The binder covered a surface of a PKD domain-containing protein from Microbacteriaceae made up of an exposed strand edge, a neighbouring hydrophobic patch and flanking loops, one of them acidic.

Target sequence: MVTLDDIARFRPAPGIQRMEPDGWVVVGLPANIYAIANAELVPGTLLELPAEVRFTPVGFRWDYGDGSTATLTTKGGTWRALGLSEFDPTPTSHIYRAPGSYTIRLSIVYRAEYRLEDGPFAPIAGTITLPANELHITAGGAKTVLVDRDCTVAPAGPGC

Starting 90-residue minibinder: RKLKMTASKGENEKGDIIFQFPVTADGKLVAVLVVIVKKPKDDDKNKYELFLYPFGQEDKIKELSKDEKKEVKDLLKEGEKEVEEWVKKQ

In silico complex, binder last:
């Protein structure tokens, strides 16, 4: 029975996290943080035979750097790819409540399967957790301004 | 360096209008102004609340001259003014 220790030399390419907006966050609005991670075949030698290990992302563990964490089963995506407006919540978004600088860390959990030569894939028990890149972000607070509309410019508008 | 500001307008699911004014230096982002315009409340349809979020990328701003830093600040102020004028026309 092939174990995770038997495939220790096989590794997928490092996963990537990205965010929108890139590098900055409006306090109180969703920051869209998502991963780029796909299933991947990694060739090598196992049991002295040509082999392939298929790594499949199955979990995403975010540490948002503000004391919040999330364990999710989706990688998310851009607002546009999800069919959402900017600053809408996404399955992987996070809201920062205080201004400051934060470091966002992601670990991706993979399931593995192997095959020898041209044989069928067989599952390997357990998972492998690997880090992705860090994101270094600034969350900014707001200045609030009240503005009245000008009825002399737009007389047909509401409240005129 | 060539400083440039562009503008975009969008709306989120809550109906907030969101303006963004990124400023680039030679195509690299150095600052952005985000303005969130909340819909007027039913009891005061002429009053808009604007939430102004100016962001600077410190590592990029440090590379700018004093005059270029001032130009960035002036561009962001122009963005704020554009949103205020937009509100007055609603």
């Amino acid at each position: 029975m092939v174990t995770l220790d038997d495939i220790a030399r096989f590794r997928p390419a490092p996963g990537i996290q990205r965010m929108e907006p890139d590098g900055w966050v409006v306090v109180g609005l969703p920051a869209n943080i998502y991963a780029i991670a796909n299933a991947e075949l990694v060739p090598g030698t196992l049991l002295e035979l040509p082999a392939e290990v298929r790594f499949t992302p199955v979990g995403f563990r975010w540490d948002y750097g503000d004391g919040s964490t999330a364990t999710l089963t989706t990688k998310g995506g851009t607002w546009r790819a999800l069919g959402l407006s900017e600053f809408d919540p996404t399955p992987t978004s996070h809201i920062y409540r205080a201004p400051g600088s934060y470091t966002i860390r992601l670990s991706i959990v993979y399931r593995a399967e192997y095959r020898l030569e041209d044989g069928p894939f067989a599952p390997i028990a357990g998972t492998i957790t690997l880090p992705a890149n860090e994101l270094h972000i600034t969350a900014g607070g707001a200045k609030t301004v009240l503005v009245d509309r000008d009825c002399t410019v737009a007389p047909a508008g509401p409240g005129c | 360096r060539k400083l440039k500001m562009t503008a975009s307008k969008g709306e989120n699911e809550k109906g907030d209008i969101i303006f963004q004014f990124p400023v680039t230096a030679d195509g690299k982002l150095v600052a952005v102004l985000v303005v969130i315009v909340k819909k007027p409340k039913d009891d005061d349809k002429n009053k808009y609340e604007l939430f102004l979020y100016p962001f600077g990328q410190e590592d990029k701003i440090k590379e700018l001259s004093k005059d270029e830093k001032k130009e960035v600040k002036d561009l962001l102020k122009e963005g704020e003014k554009e949103v205020e004028e937009w509100v007055k026309k609603q």

The binder's fourth strand paired with the target's backbone from Lys143 to Arg149, while its sheet covered the target's Trp24 and Val26. Every structure and effect on binding described here is a computed estimate, and none was measured.

## Leu50Gln and Val87Glu

With Leu50Gln and Val87Glu, the binder's predicted affinity dropped. Leu50, on the pairing strand, had rested against the target's Val145 and Val147, and Val87, on the second helix, also met Val147. The variant had no reliable placement on the target, plausibly because polar groups make poor covers for valines. The starting design remained the incumbent, the best so far.

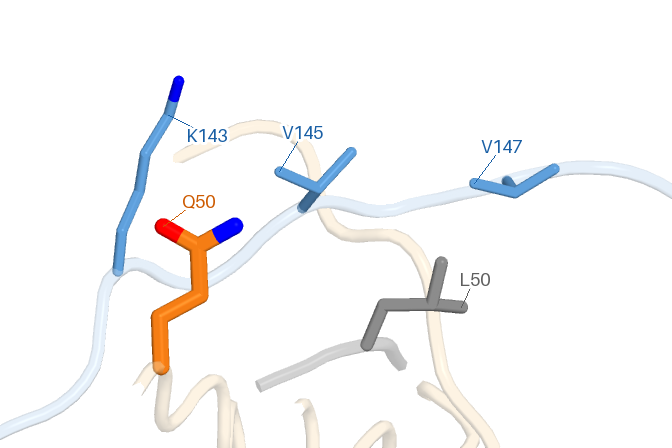
Leu50Gln overlaid on the earlier pose near target Lys143, Val145 and Val147, with the old side chain gray, the new orange and the target blue. In every panel, a dashed line is a polar contact in that particular model; the text counts only contacts that most of the models share.

## Pro22Arg and Tyr53Phe

The Pro22Arg and Tyr53Phe variant was a stronger predicted binder and became the incumbent. Phe53 kept the tyrosine's contacts with the target's Val26 and Gly140 to Ala142, while Arg22 grazed Trp24, where proline had made no lasting contact. Shedding a hydroxyl may have suited this nonpolar patch, or removing proline may have steadied the binder's second strand.

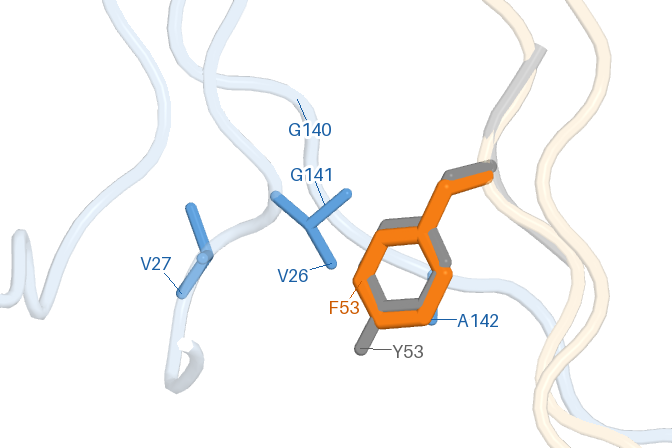
Tyr53Phe beside target Val26, Val27 and Gly140 to Ala142.

## Asn46Tyr and Leu50Trp

For Asn46Tyr and Leu50Trp, binding was expected to fall, and neither was kept. The binder's Asn46 had shared backbone hydrogen bonds with the target's Arg149, and Leu50 with Val145, but the variant's pose was uncertain. Tryptophan may have crowded the valines that leucine fitted, though the tyrosine could also have been responsible.

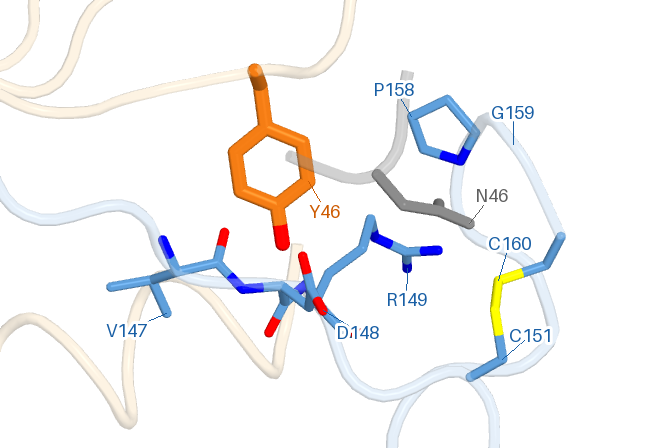
Asn46Tyr overlaid on the earlier pose near target Asp148, Arg149 and Gly159.

## Glu11Asn, Leu52Thr and Lys88Ile

Glu11Asn, Leu52Thr and Lys88Ile likely made a far looser binder, and were dropped. Glu11 had only brushed the target's Ser85, Lys88 had bonded to Asp150 through its backbone, and Leu52 had paired with Lys143 while covering Val145. No dependable pose emerged. The shorter, polar threonine may have uncovered Val145, but its effect was not isolated.

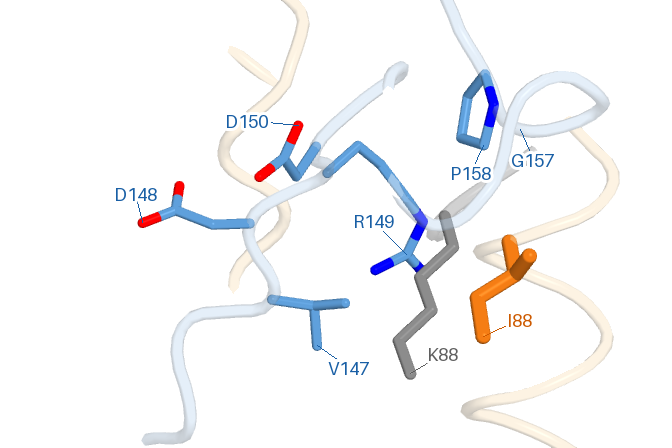
Lys88Ile near target Val147 to Asp150 and Pro158.

## Tyr48Asn

Tyr48Asn was predicted to weaken binding and was discarded. The binder's Tyr48 had paired with the target's Val147 and leaned on Arg149; with asparagine, the placement became doubtful. Asparagine offers the same backbone groups, so the loss probably reflected the missing ring or a lower preference for strands.

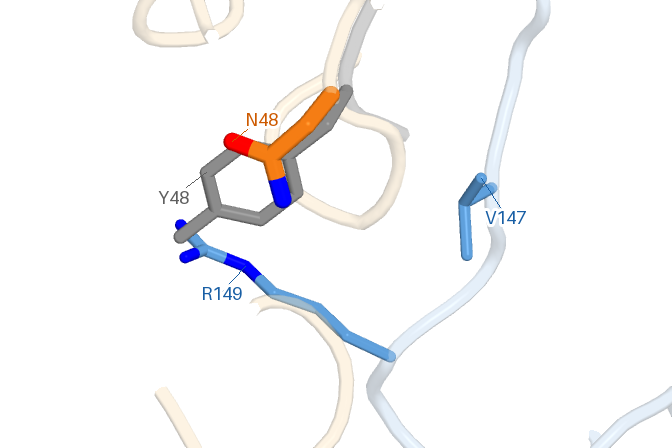
Tyr48Asn beside target Val147 and Arg149.

## Glu11Phe

Glu11Phe lowered predicted affinity, leaving the incumbent in place. The glutamate, on the binder's first strand, had scarcely reached the target's Ser85, yet the variant found no convincing pose. The contacts did not explain this.

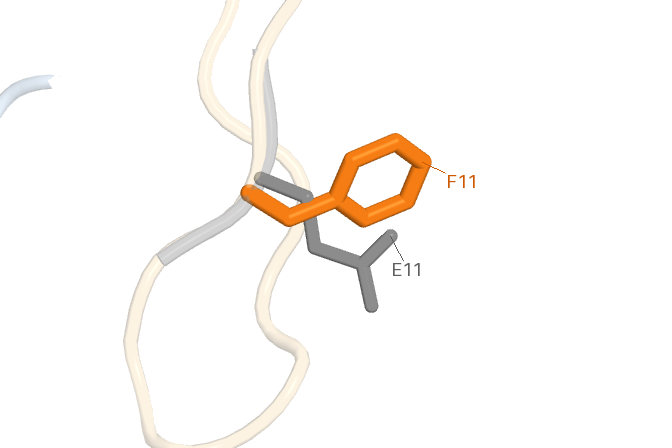
Glu11Phe, with no target residue near enough to draw.

## Lys45Glu and Phe53Asp

The Lys45Glu and Phe53Asp variant was a much weaker predicted binder and was set aside. Lys45 had touched the target's Gly159, and Phe53 had covered Val26 and Gly140 to Ala142. The new pose was unreliable. Burying aspartate on that nonpolar patch would be costly, making it the likelier, though unproven, cause.

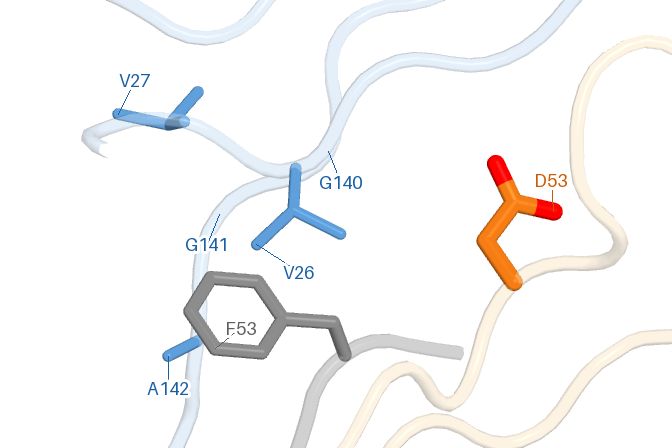
Phe53Asp overlaid on the earlier pose near target Val26 and Gly140 to Ala142.

## Gln57Met

For Gln57Met, binding was expected to rise, and the edit was carried forward. At the end of the binder's pairing strand, glutamine had only skimmed the target's Asp22 and Trp24. Methionine settled against Trp24, its flexible, nonpolar chain presumably suiting the indole ring better than an amide. The binder's Lys45 also gained contact with the target's Pro158.

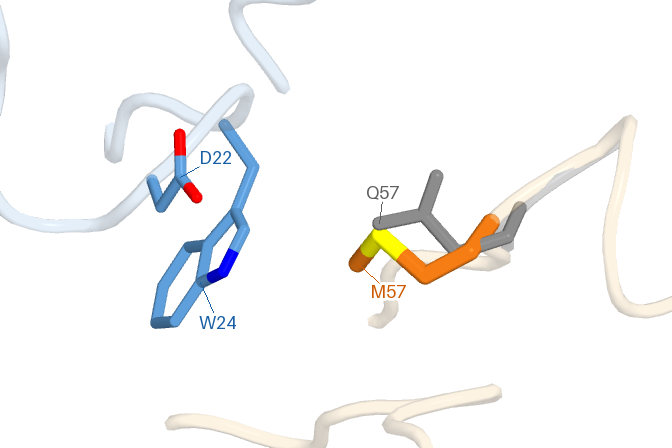
Gln57Met beside target Asp22 and Trp24.

## Glu13Lys, Leu29Glu and Glu63Lys

Glu13Lys, Leu29Glu and Glu63Lys likely tightened binding, and all entered the incumbent. The binder's Glu13 had sat near the like-charged target Asp88, whereas lysine lay against that residue and made a backbone hydrogen bond to it. Relieving repulsion was the simplest explanation, since binder position 29 still only grazed Trp24 and position 63 had no stable target contact. Lys45 lost its contact with Pro158.

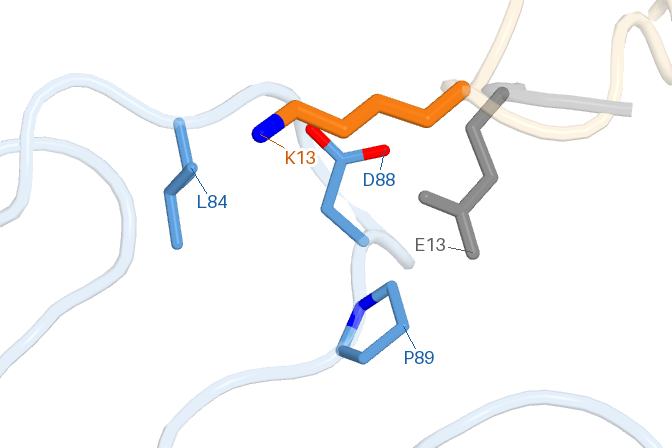
Glu13Lys near target Leu84, Asp88 and Pro89.

## Gln90Trp

With Gln90Trp, predicted binding held about steady, and the edit was not retained. The binder's last residue kept its backbone hydrogen bond to the target's Arg149 and added contact with Pro158. Arg149 also gained a hydrogen bond from the binder's Val87 but lost one from Asn46, so the changes may have cancelled.

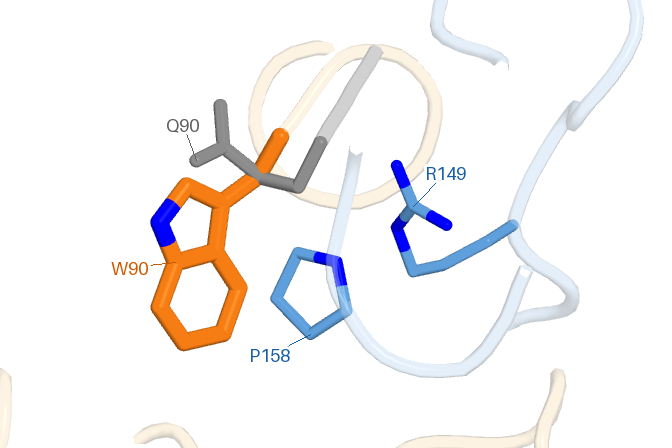
Gln90Trp beside target Arg149 and Pro158.

## Gln20Thr and Phe51Ala

Gln20Thr and Phe51Ala raised predicted affinity and were both kept. Gln20 had hydrogen-bonded to the target's Glu86 and touched Phe87, and Phe51 had rested on Ala142; their replacements made only glancing contacts. Elsewhere, the binder's Glu29 gained a hydrogen bond to Trp24, and Glu49 met Thr144. Smaller side chains may have let the surfaces settle together differently.

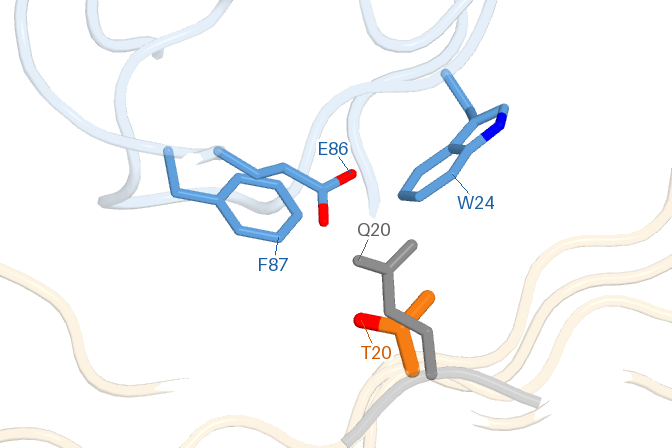
Gln20Thr near target Trp24, Glu86 and Phe87.

## Val32Ser, Glu80Asp and Lys88Arg

The Val32Ser, Glu80Asp and Lys88Arg variant was a weaker predicted binder and was abandoned. Ser32 still touched the target's Trp24, while Asp80 lost a faint contact with Val145. Arg88 exchanged the backbone pairing with Asp150 for hydrogen bonds to the backbones of Asp148 and Pro158. Those new bonds may not have made up for placing polar serine against Trp24.

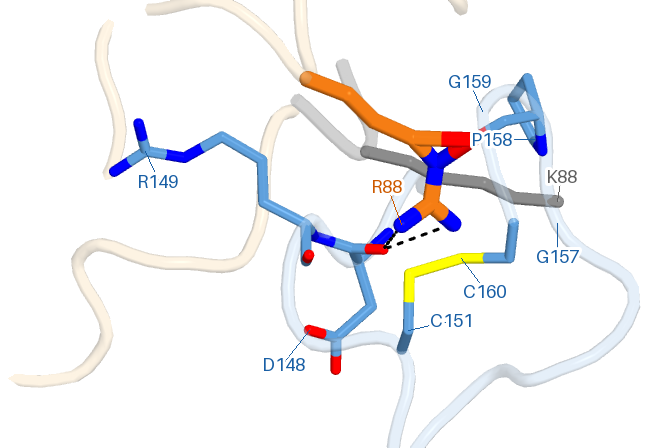
Lys88Arg near target Asp148, Arg149 and Gly157 to Cys160.

## Phe55Ala

For Phe55Ala, binding was expected to fall sharply, so phenylalanine stayed. Its ring, on the binder's pairing strand, had spanned the target's Trp24, Val25, Val26 and Gly140, whereas alanine reached only Trp24. This lone edit suggested that filling the hydrophobic patch mattered greatly, and new contacts from the binder's Lys47 and Phe53 did not compensate.

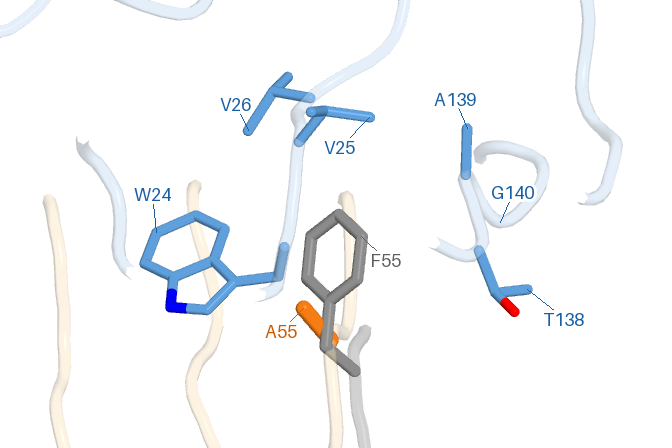
Phe55Ala beside target Trp24 to Val26 and Thr138 to Gly140.

## Glu80Lys

Glu80Lys likely left binding neither tighter nor looser, and was not adopted. Glutamate, on the binder's second helix, had just reached the target's Val145, and lysine made no persistent contact. Tolerance of a charge reversal suggested a position facing mostly solvent.

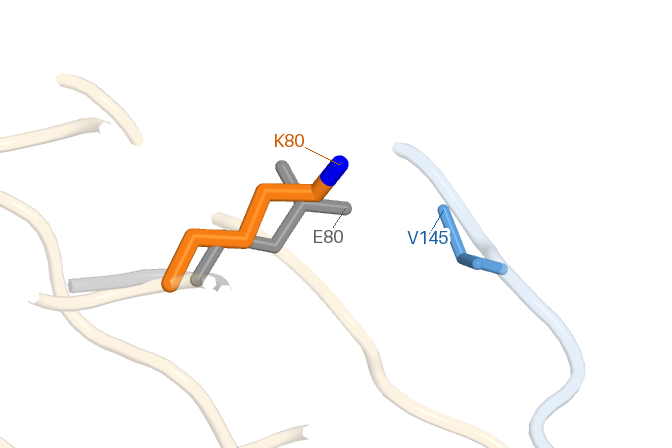
Glu80Lys near target Val145.

## Asn46His and Lys88Ile

Predicted binding changed little with Asn46His and Lys88Ile, so the incumbent stood. His46 preserved the backbone pairing with the target's Arg149 and touched Asp150. Ile88 traded its backbone bond with Asp150 for one with Arg149, and met Pro158. This tolerance hinted that Glu11Asn or Leu52Thr had driven the earlier loss involving Lys88Ile, although the surrounding sequence now differed.

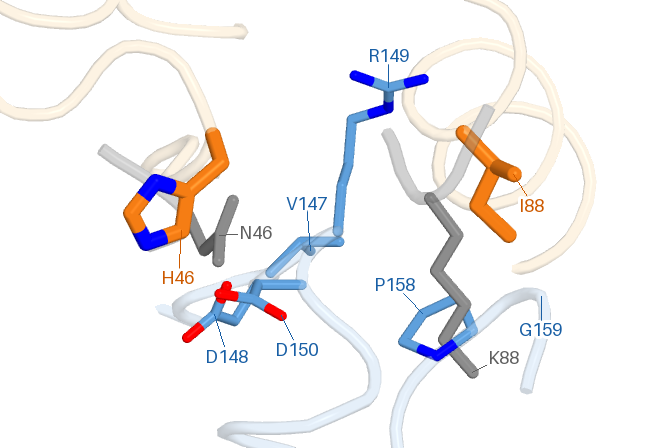
Asn46His and Lys88Ile near target Val147 to Asp150, Pro158 and Gly159.

## Lys45Ser, Lys47His and Phe55Asp

Lys45Ser, Lys47His and Phe55Asp greatly reduced predicted affinity and were rejected. Binder position 45 stayed peripheral, and His47 replaced a salt bridge to the target's Asp148 with a hydrogen bond. Asp55 left the Trp24 to Val26 patch, only brushing Gly140 and Gly141. Given the Phe55Ala result, losing the ring was probably the main cost.

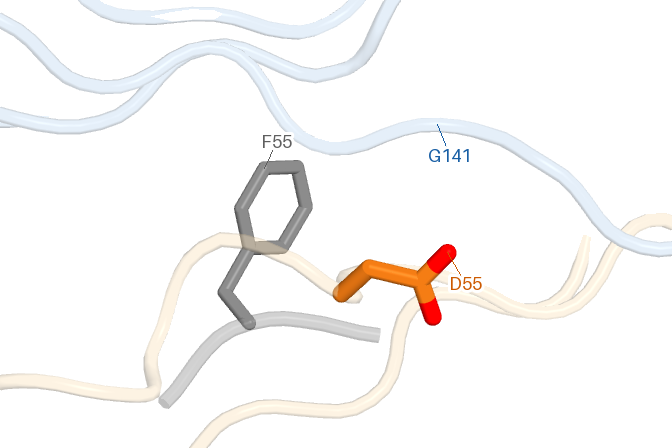
Phe55Asp near target Gly141, with the old binder overlaid on the new pose.

## Asn12Leu

The Asn12Leu variant was a stronger predicted binder and became the incumbent. Asparagine, on the binder's first strand, had hardly touched the target's Leu29 and Asp88. Leucine nestled against the target's Leu29, probably extending the hydrophobic cover begun by the binder's Ile36.

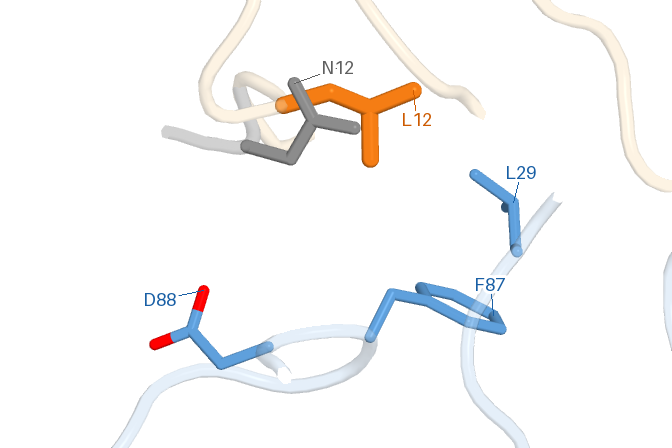
Asn12Leu near target Leu29, Phe87 and Asp88.

## What the target wanted

That variant was the best overall, with a confidently modelled interface and far better predicted binding than the start. It carried Asn12Leu, Glu13Lys, Gln20Thr, Pro22Arg, Leu29Glu, Phe51Ala, Tyr53Phe, Gln57Met and Glu63Lys.

Final sequence: RKLKMTASKGELKKGDIIFTFRVTADGKEVAVLVVIVKKPKDDDKNKYELALFPFGMEDKIKKLSKDEKKEVKDLLKEGEKEVEEWVKKQ

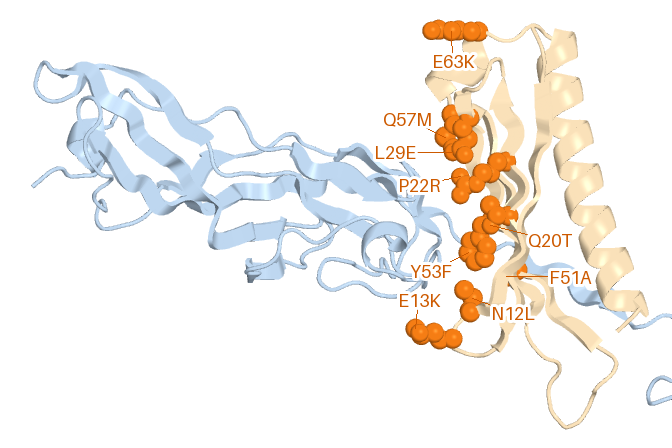
The final complex, with the target pale blue, the binder pale orange and the changed side chains as orange spheres.

The predictions favored a binder strand paired along the target's Lys143 to Arg149, with tyrosine at binder position 48 and leucines at 50 and 52, backed by Val87. Over the target's Trp24 to Val26 patch, they favored nonpolar side chains: Phe55 most clearly, with Phe53, Met57 and probably Val32. The target's Leu29 likewise suited a leucine at binder position 12.

At the rim, the favored design offered complementary charge, with Lys13, Arg22 and Lys47 forming salt bridges to the target's Asp88, Glu86 and Asp148, though none was tested alone. Binder positions 80 and 90 tolerated change without benefit. The predictions argued against shrinking Phe55, replacing Tyr48 with asparagine or Glu11 with phenylalanine and, less certainly, crowding position 50 or putting polar groups on the target's hydrophobic surfaces.